Interviewer: The target is a DUF2185 domain-containing protein from Pseudomonadota.

Target sequence: MSFPDNLSVITCRCVLEAKKPVLFVSHSGGDWQMYCDDANHDFEDEEAIKSELIVVHVAHLVAQDATLNDIADLPVDMGAERSQISGSWIRFENTDEV

Starting minibinder: NPLSPREELELTHREVIARLERLAEKTKRREYADIAINMVRSFYEEQAGVMEPALVILFLRALRDVTFRAVANGGGLFKRPRQ

Predicted structure:
């Protein structure tokens, strides 16, 4: 199973620059978001957050890490996380509850 | 009639703000929610006339989701919200 080559996703700069692997994926409402697990991102720094989110084609990320194809069948409104690259994905239902 | 891209952007902006305002009413971490509302407004004011509407919509939804996770997790932006 694979992603459409020209599908656009949101990622973080750490992933784009290949400094960190994708460890968190969300398929929400037709949008795909793919991030590292970096809790170091400072929410209070608005400029940092806005500059950290980047649009890329998913094919770029798959070229960096083909194991992303393992969750290409992730249904809408589900997420997936793993603890390390090439680790097992844990799938979960997305929720808006606090 | 389907919404124009501009109309869809305006609707998305209002819906994201409304969602974050509801979060702010329920959360112990109201400070994070208030920061998020300001960030979304600022991003919309800066980009809505410059960036393609569809791209702005994608960023607004991402900011909403990142913010929700930060509020739920106390700063954990890229992990599953706690129940």
């Amino acid at each position: 199973m694979s992603f459409p080559d020209n599908l656009s996703v949101i990622t973080c700069r750490c992933v784009l620059e290949a400094k960190k692997p994708v460890l968190f994926v969300s398929h929400s409402g037709g949008d795909w978001q793919m991030y590292c697990d970096d809790a170091n991102h400072d929410f209070e720094d608005e400029e940092a957050i806005k500059s950290e989110l980047i649009v890329v084609h998913v094919a770029h990320l798959v070229a960096q890490d083909a194991t992303l194809n393992d969750i290409a069948d992730l249904p809408v409104d589900m997420g997936a996380e793993r603890s390390q690259i090439s680790g097992s994905w844990i799938r979960f239902e997305n929720t808006d509850e606090v | 009639n389907p919404l124009s891209p501009r109309e869809e952007l305006e609707l998305t902006h209002r819906e994201v703000i409304a969602r974050l305002e509801r979060l702010a009413e329920k959360t112990k971490r109201r400070e994070y929610a208030d920061i998020a509302i300001n960030m979304v407004r600022s991003f919309y004011e800066e980009q809505a006339g410059v960036m393609e509407p569809a791209l702005v919509i994608l960023f607004l939804r991402a900011l909403r989701d990142v913010t929700f996770r930060a509020v739920a997790n106390g700063g954990g932006l890229f992990k599953r919200p706690r129940q």

Designer: Every structure and binding outcome here is computed, not measured.

Interviewer: The first mutant is E46A+A62Y. Binder E46 forms a salt bridge with target K50 and lies near target E47, while A62 rests on target I10. What happens?

Designer: The modelled interface deteriorates sharply, and the start remains the parent. No reliable pose emerges. Tyrosine may be too large at position 62, but this pair cannot isolate the cause.

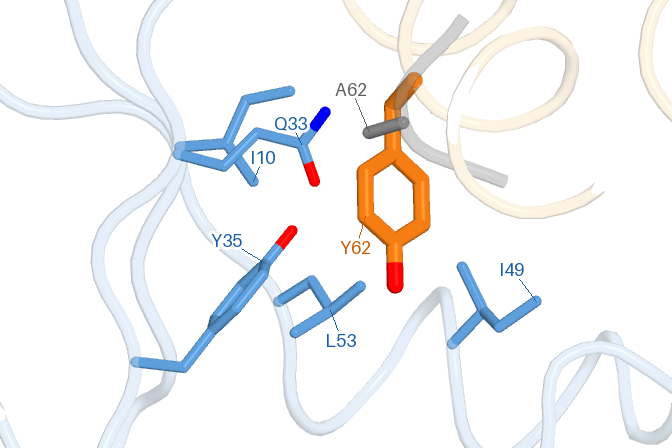
A62Y beside target I10, Y35 and L53, with the old side chain gray, the new one orange and target residues blue. In every panel, a dashed line is a polar contact in that particular model; the text follows the consensus of the predictions, so the two can differ.

Interviewer: What about F59I? In binder helix 3, F59 contacts target I10, L53 and V55.

Designer: The modelled interface holds steady, so the parent stays. Isoleucine reaches only V55, suggesting that the ring's wider contacts are dispensable.

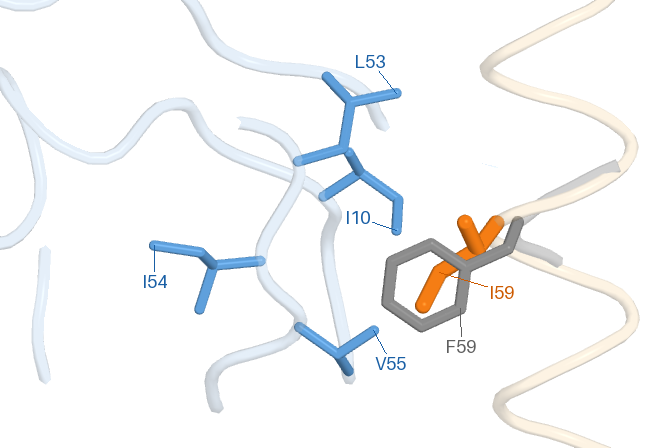
F59I with target I10, L53 and V55.

Interviewer: L58Y+F59V changes that same phenylalanine and its neighbor, which lies against target I10, D31 and V55.

Designer: The modelled interface deteriorates. Y58 hydrogen-bonds to the backbone of target S8 but loses V55, and V59 only grazes I10 and L53. Thinner hydrophobic packing may be responsible.

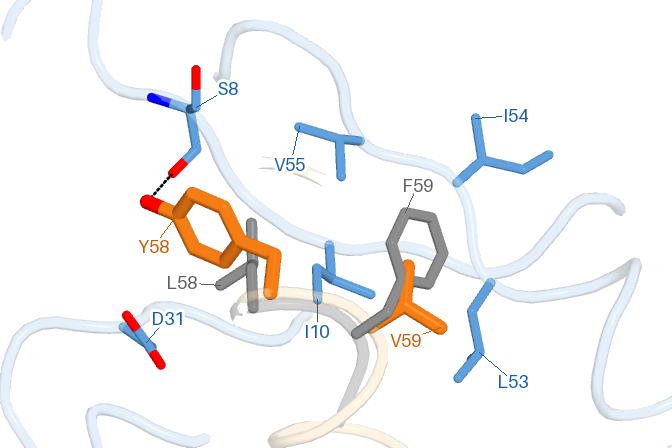
L58Y+F59V with target S8, I10, L53 and V55.

Interviewer: And L55D, where the helix 3 leucine leans on target V55?

Designer: The modelled interface improves, and this becomes the parent. Aspartate still contacts V55, while binder F59 trades V55 for target K50, and binder F78 and K79 reach target D37 and D38. The local contacts don't explain the gain.

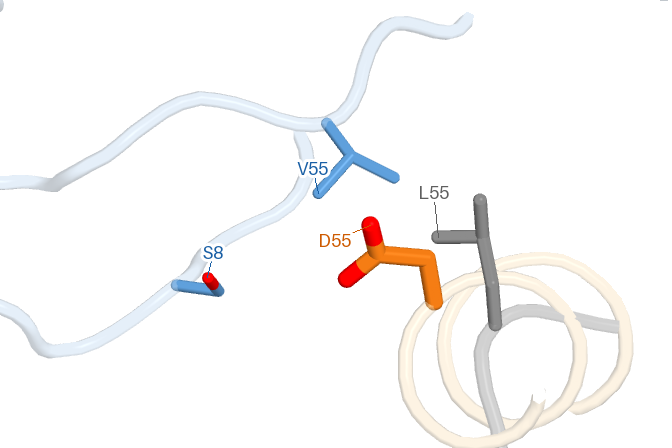
L55D near target S8 and V55.

Interviewer: Next is E31K+N38R+L77P. In helix 2, E31 has no steady partner and N38 brushes target E46. Loop residue L77 covers target H41 and F43.

Designer: This improves the modelled interface, and all three carry forward. K31 and R38 form salt bridges with target E44 and E46, and P77 keeps F43. Complementing that acidic patch probably helps, though no mutation is tested alone.

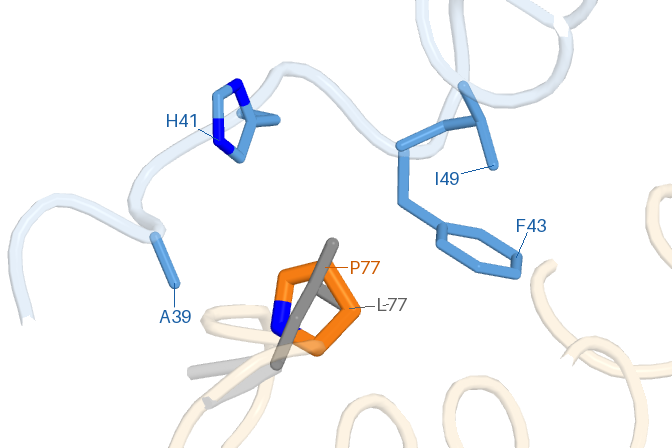
L77P beside target H41 and F43.

Interviewer: How does M39W+V66F+G76V fare? M39, in helix 2, spans target F43, E46, I49 and K50. V66 meets target Y35, and G76 skims target A39.

Designer: The modelled interface deteriorates badly. W39 keeps only I49 and K50, F66 shifts to F43 and I49, and V76 grazes target N40. The extra bulk may disturb the fit, since binder L63 and P77 also lose packing.

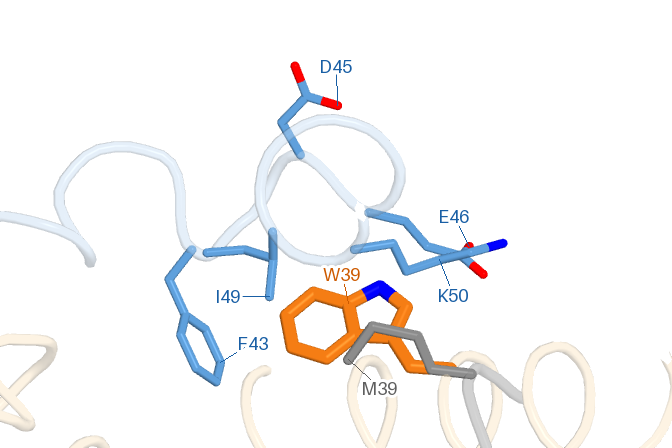
M39W among target F43, E46, I49 and K50.

Interviewer: D65T replaces a helix 3 aspartate that hydrogen-bonds to target Q33. What follows?

Designer: A large deterioration of the modelled interface. Threonine keeps that bond, but binder R69 loses its bonds to target S26 and Q33. Aspartate may position the arginine, or branched threonine may sit poorly in this helix.

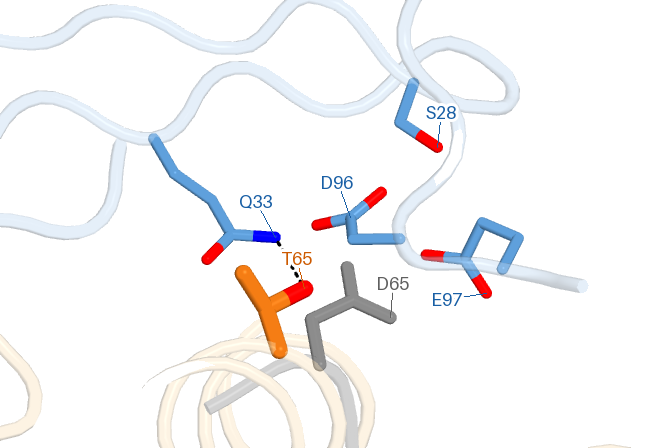
D65T near target S28 and Q33.

Interviewer: And A62E+D65T, which also replaces the alanine against target I10?

Designer: Again the modelled interface deteriorates severely, leaving no dependable pose. Burying a charge beside I10 could be costly, but D65T is already damaging alone.

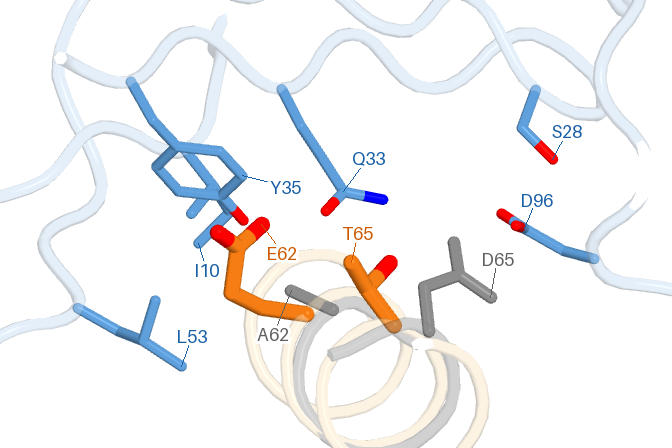
A62E+D65T overlaid on the parent's pose, with target I10, Q33 and Y35.

Interviewer: M39I+G76N returns to the methionine between target F43 and K50, and the loop glycine near target A39.

Designer: The modelled interface is about the same, and neither is kept. I39 loses F43 but retains the other partners, while N76 bonds to the backbone of target D37. Gains and losses may cancel.

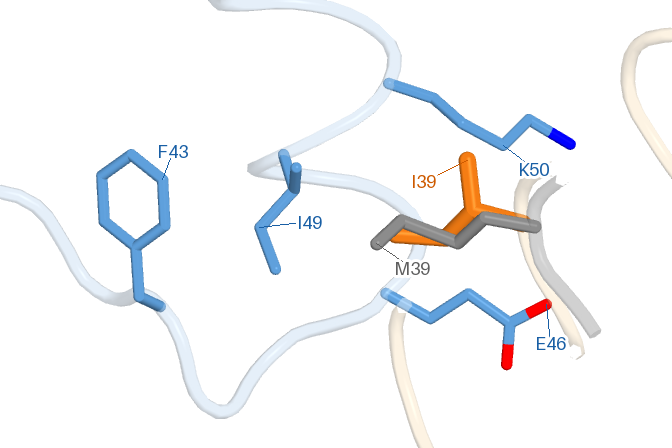
M39I with target F43, E46, I49 and K50.

Interviewer: What does F59I do in this parent, where F59 touches target I10, K50 and L53?

Designer: It leaves the modelled interface essentially unchanged, so the parent stands. Isoleucine exchanges those partners for target V55, apparently an even trade.

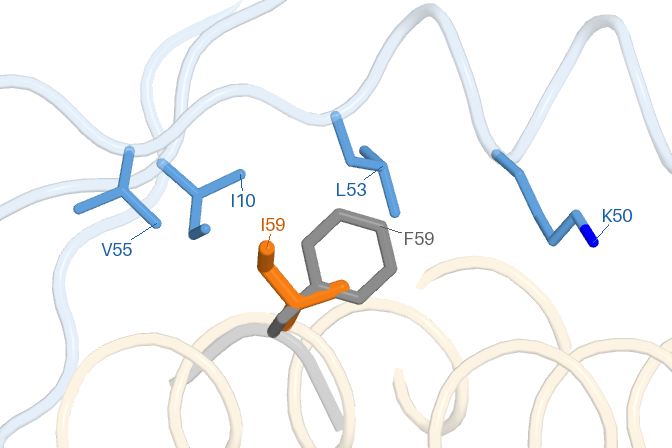
F59I beside target I10, K50, L53 and V55.

Interviewer: Consider F68P+F78L+K79R. F68, in helix 3, currently lacks a steady contact. In the loop, F78 nestles against target Y35, H41, E52 and L53, and K79 skims target F24, D37 and A39.

Designer: The modelled interface deteriorates greatly. P68 grazes target E97, L78 loses E52, R79 rests on A39, and binder R69 loses its hydrogen bonds. Proline may distort the helix, though the lost ring at 78 could also matter.

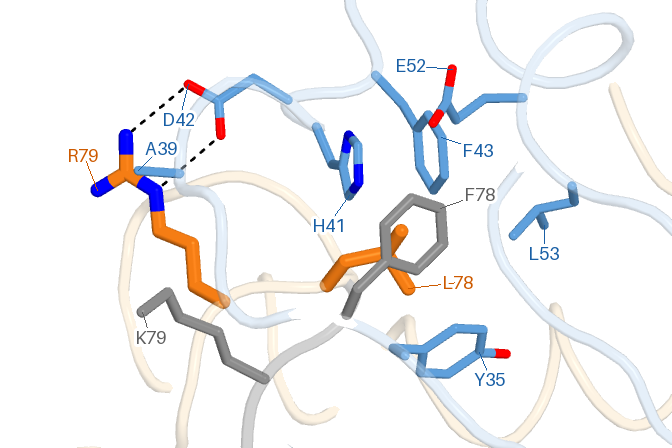
F78L+K79R with target Y35, A39, H41 and L53.

Interviewer: A36G+F59I pairs that isoleucine swap near target I10 and L53 with a change to a helix 2 alanine that scarcely reaches target F43.

Designer: Here the modelled interface improves, giving a new parent. G36 still only brushes F43, and I59 contacts target V55. Since F59I alone is neutral, A36G appears to matter, at least in this pairing. The contacts don't show why.

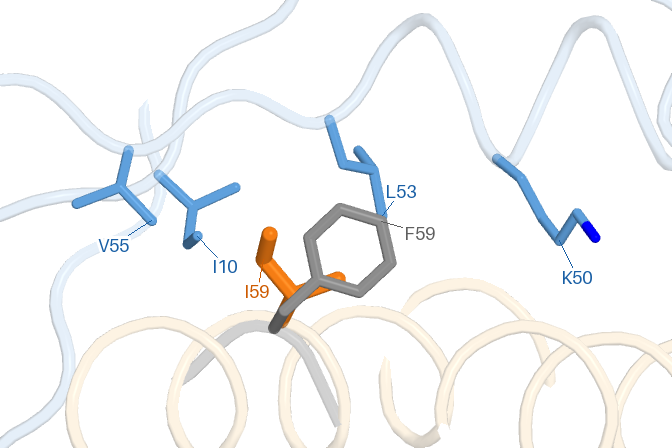
F59I among target I10, K50, L53 and V55.

Interviewer: What about D55F, at the aspartate lying on target V55?

Designer: The modelled interface hardly changes, so D55 stays. Phenylalanine touches the same valine, suggesting that extra hydrophobic surface buys little here.

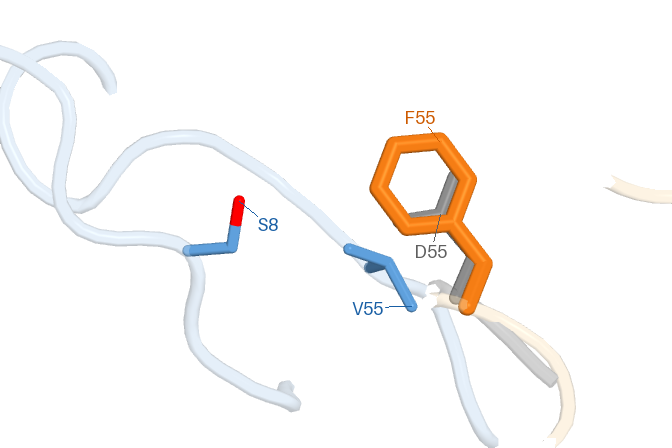
D55F near target S8 and V55.

Interviewer: I35N+M39E alters two helix 2 residues. I35 contacts target F43, E44 and E46, and M39 covers target F43, E46, I49 and K50.

Designer: The modelled interface stays level, and the parent is retained. Packing shrinks, but N35 and E39 hydrogen-bond to the target backbone at F43 and K50, which may compensate.

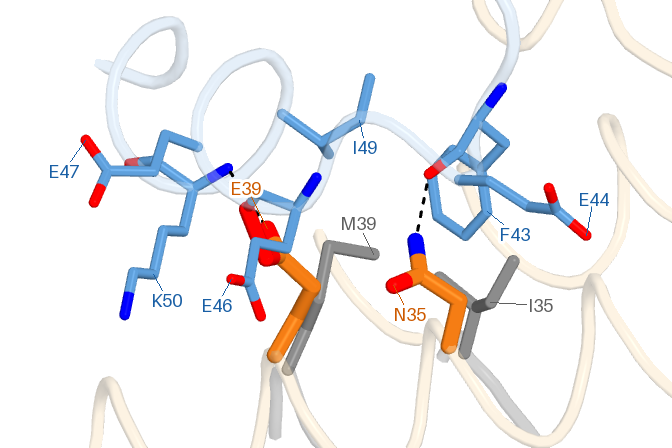
I35N+M39E with target F43, E44, E46 and K50.

Interviewer: And D65Q+R69K? Both old residues bond to target Q33, and R69 also bonds to target S26 and lies on target F24.

Designer: There is little change in the modelled interface, and neither carries forward. Q65 bonds to target S28 and Q33, K69 moves to target D96, and binder R64 gains a salt bridge with target E97. One polar network seems to substitute for another.

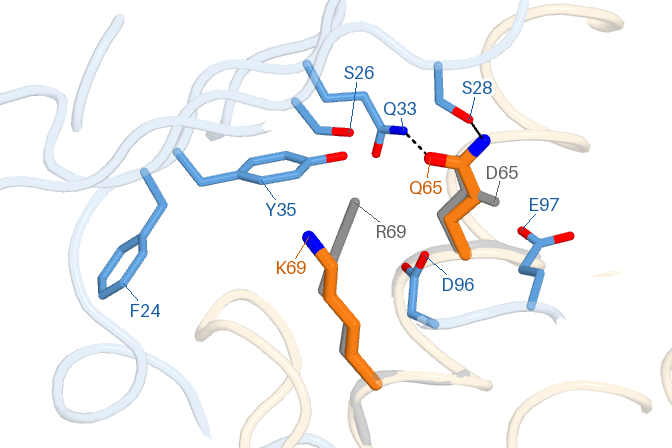
D65Q+R69K with target S28, Q33, D96 and E97.

Interviewer: In Y32K+R64K+R69L, Y32 starts against target F43, R64 has no steady partner, and R69 engages target F24, S26 and Q33.

Designer: The modelled interface deteriorates. K32 swaps F43 for a salt bridge with target E44, K64 stays unengaged, and L69 keeps only F24. The lost packing and hydrogen bonds probably outweigh the new charge pair.

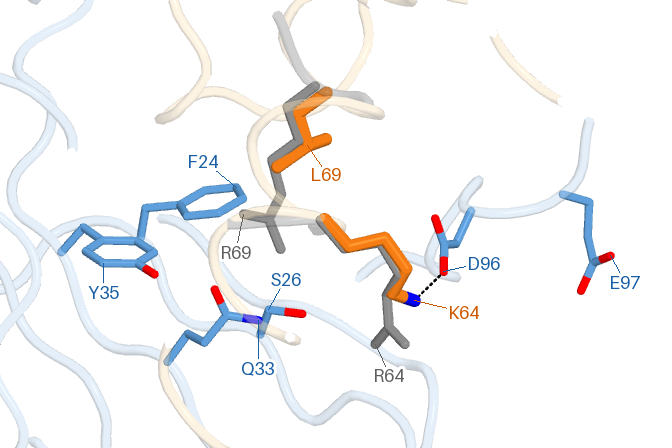
R64K+R69L near target F24, S26 and Q33.

Interviewer: What of M39N+F43D? M39 sits on the target's F43 and I49 patch, while the binder's own F43 just grazes target K50.

Designer: The modelled interface deteriorates steeply. N39 hardly reaches the patch, and D43 gains no salt bridge with K50. Uncompensated loss of packing is plausible, as is repulsion between aspartate and this acidic target.

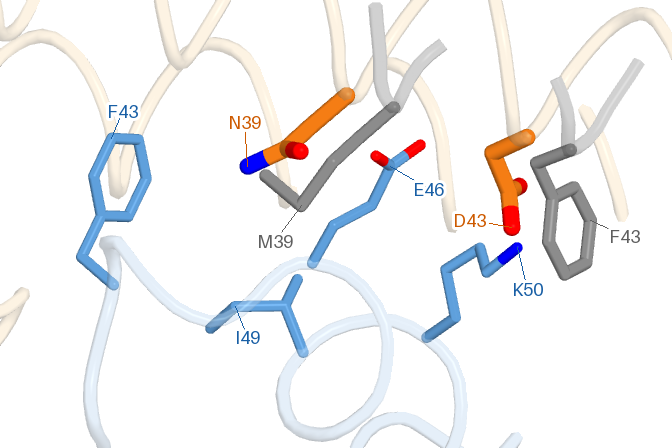
M39N+F43D beside target F43, E46, I49 and K50.

Interviewer: And A62Y alone, where alanine now fits against target I10 and Q33?

Designer: It makes the modelled interface deteriorate sharply. Tyrosine adds contacts with target Y35 and L53, but binder V66 loses Y35 and binder F78 loses L53. The ring appears to displace its neighbors.

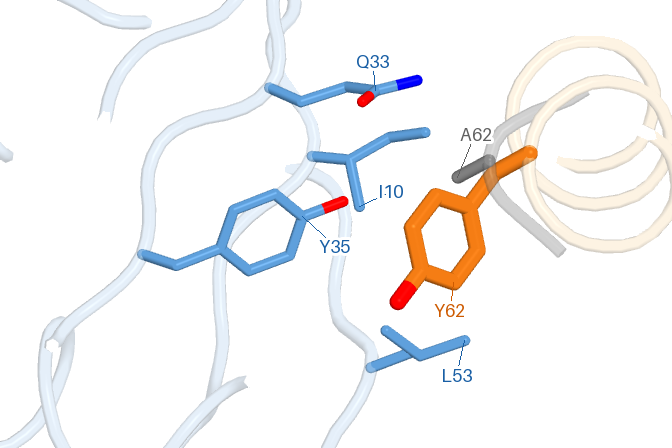
A62Y among target I10, Q33, Y35 and L53.

Interviewer: Which design comes out best overall?

Designer: The one carrying E31K+A36G+N38R+L55D+F59I+L77P. Its interface is confidently predicted and far better in the model than the start's.

Final sequence: NPLSPREELELTHREVIARLERLAEKTKRRKYADIGIRMVRSFYEEQAGVMEPADVILILRALRDVTFRAVANGGGPFKRPRQ

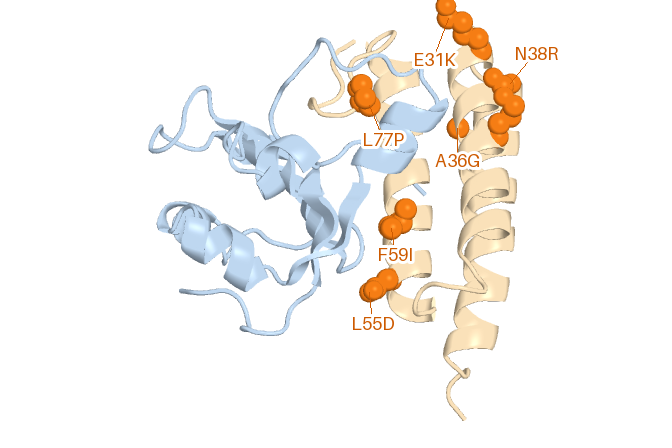
The final complex, with the target pale blue, the binder pale orange and side chains that differ from the start as orange spheres.

Interviewer: So what does this target want from a binder?

Designer: The predictions favor a closely fitted hydrophobic center. Binder Y32, I35, M39 and P77 surround target F43, while binder L58, A62, L63, V66 and F78 cover target I10, Y35 and L53. Position 62 does best small, 59 accepts phenylalanine or isoleucine, and 35 and 39 tolerate a polar pair that bonds to the target backbone. Aspartate at 55 and glycine at 36 are favored for unclear reasons.

Around that center, they favor complementary polar groups: binder K31 and R38 facing target E44 and E46, binder R61 facing target D31, and hydrogen-bonding side chains at 65 and 69 near target Q33.

They disfavor tyrosine at 62 and threonine at 65. On evidence from combined mutations only, they also argue against bulky aromatics at 39 and 66, proline within helix 3, and giving up packing or hydrogen bonds without a replacement.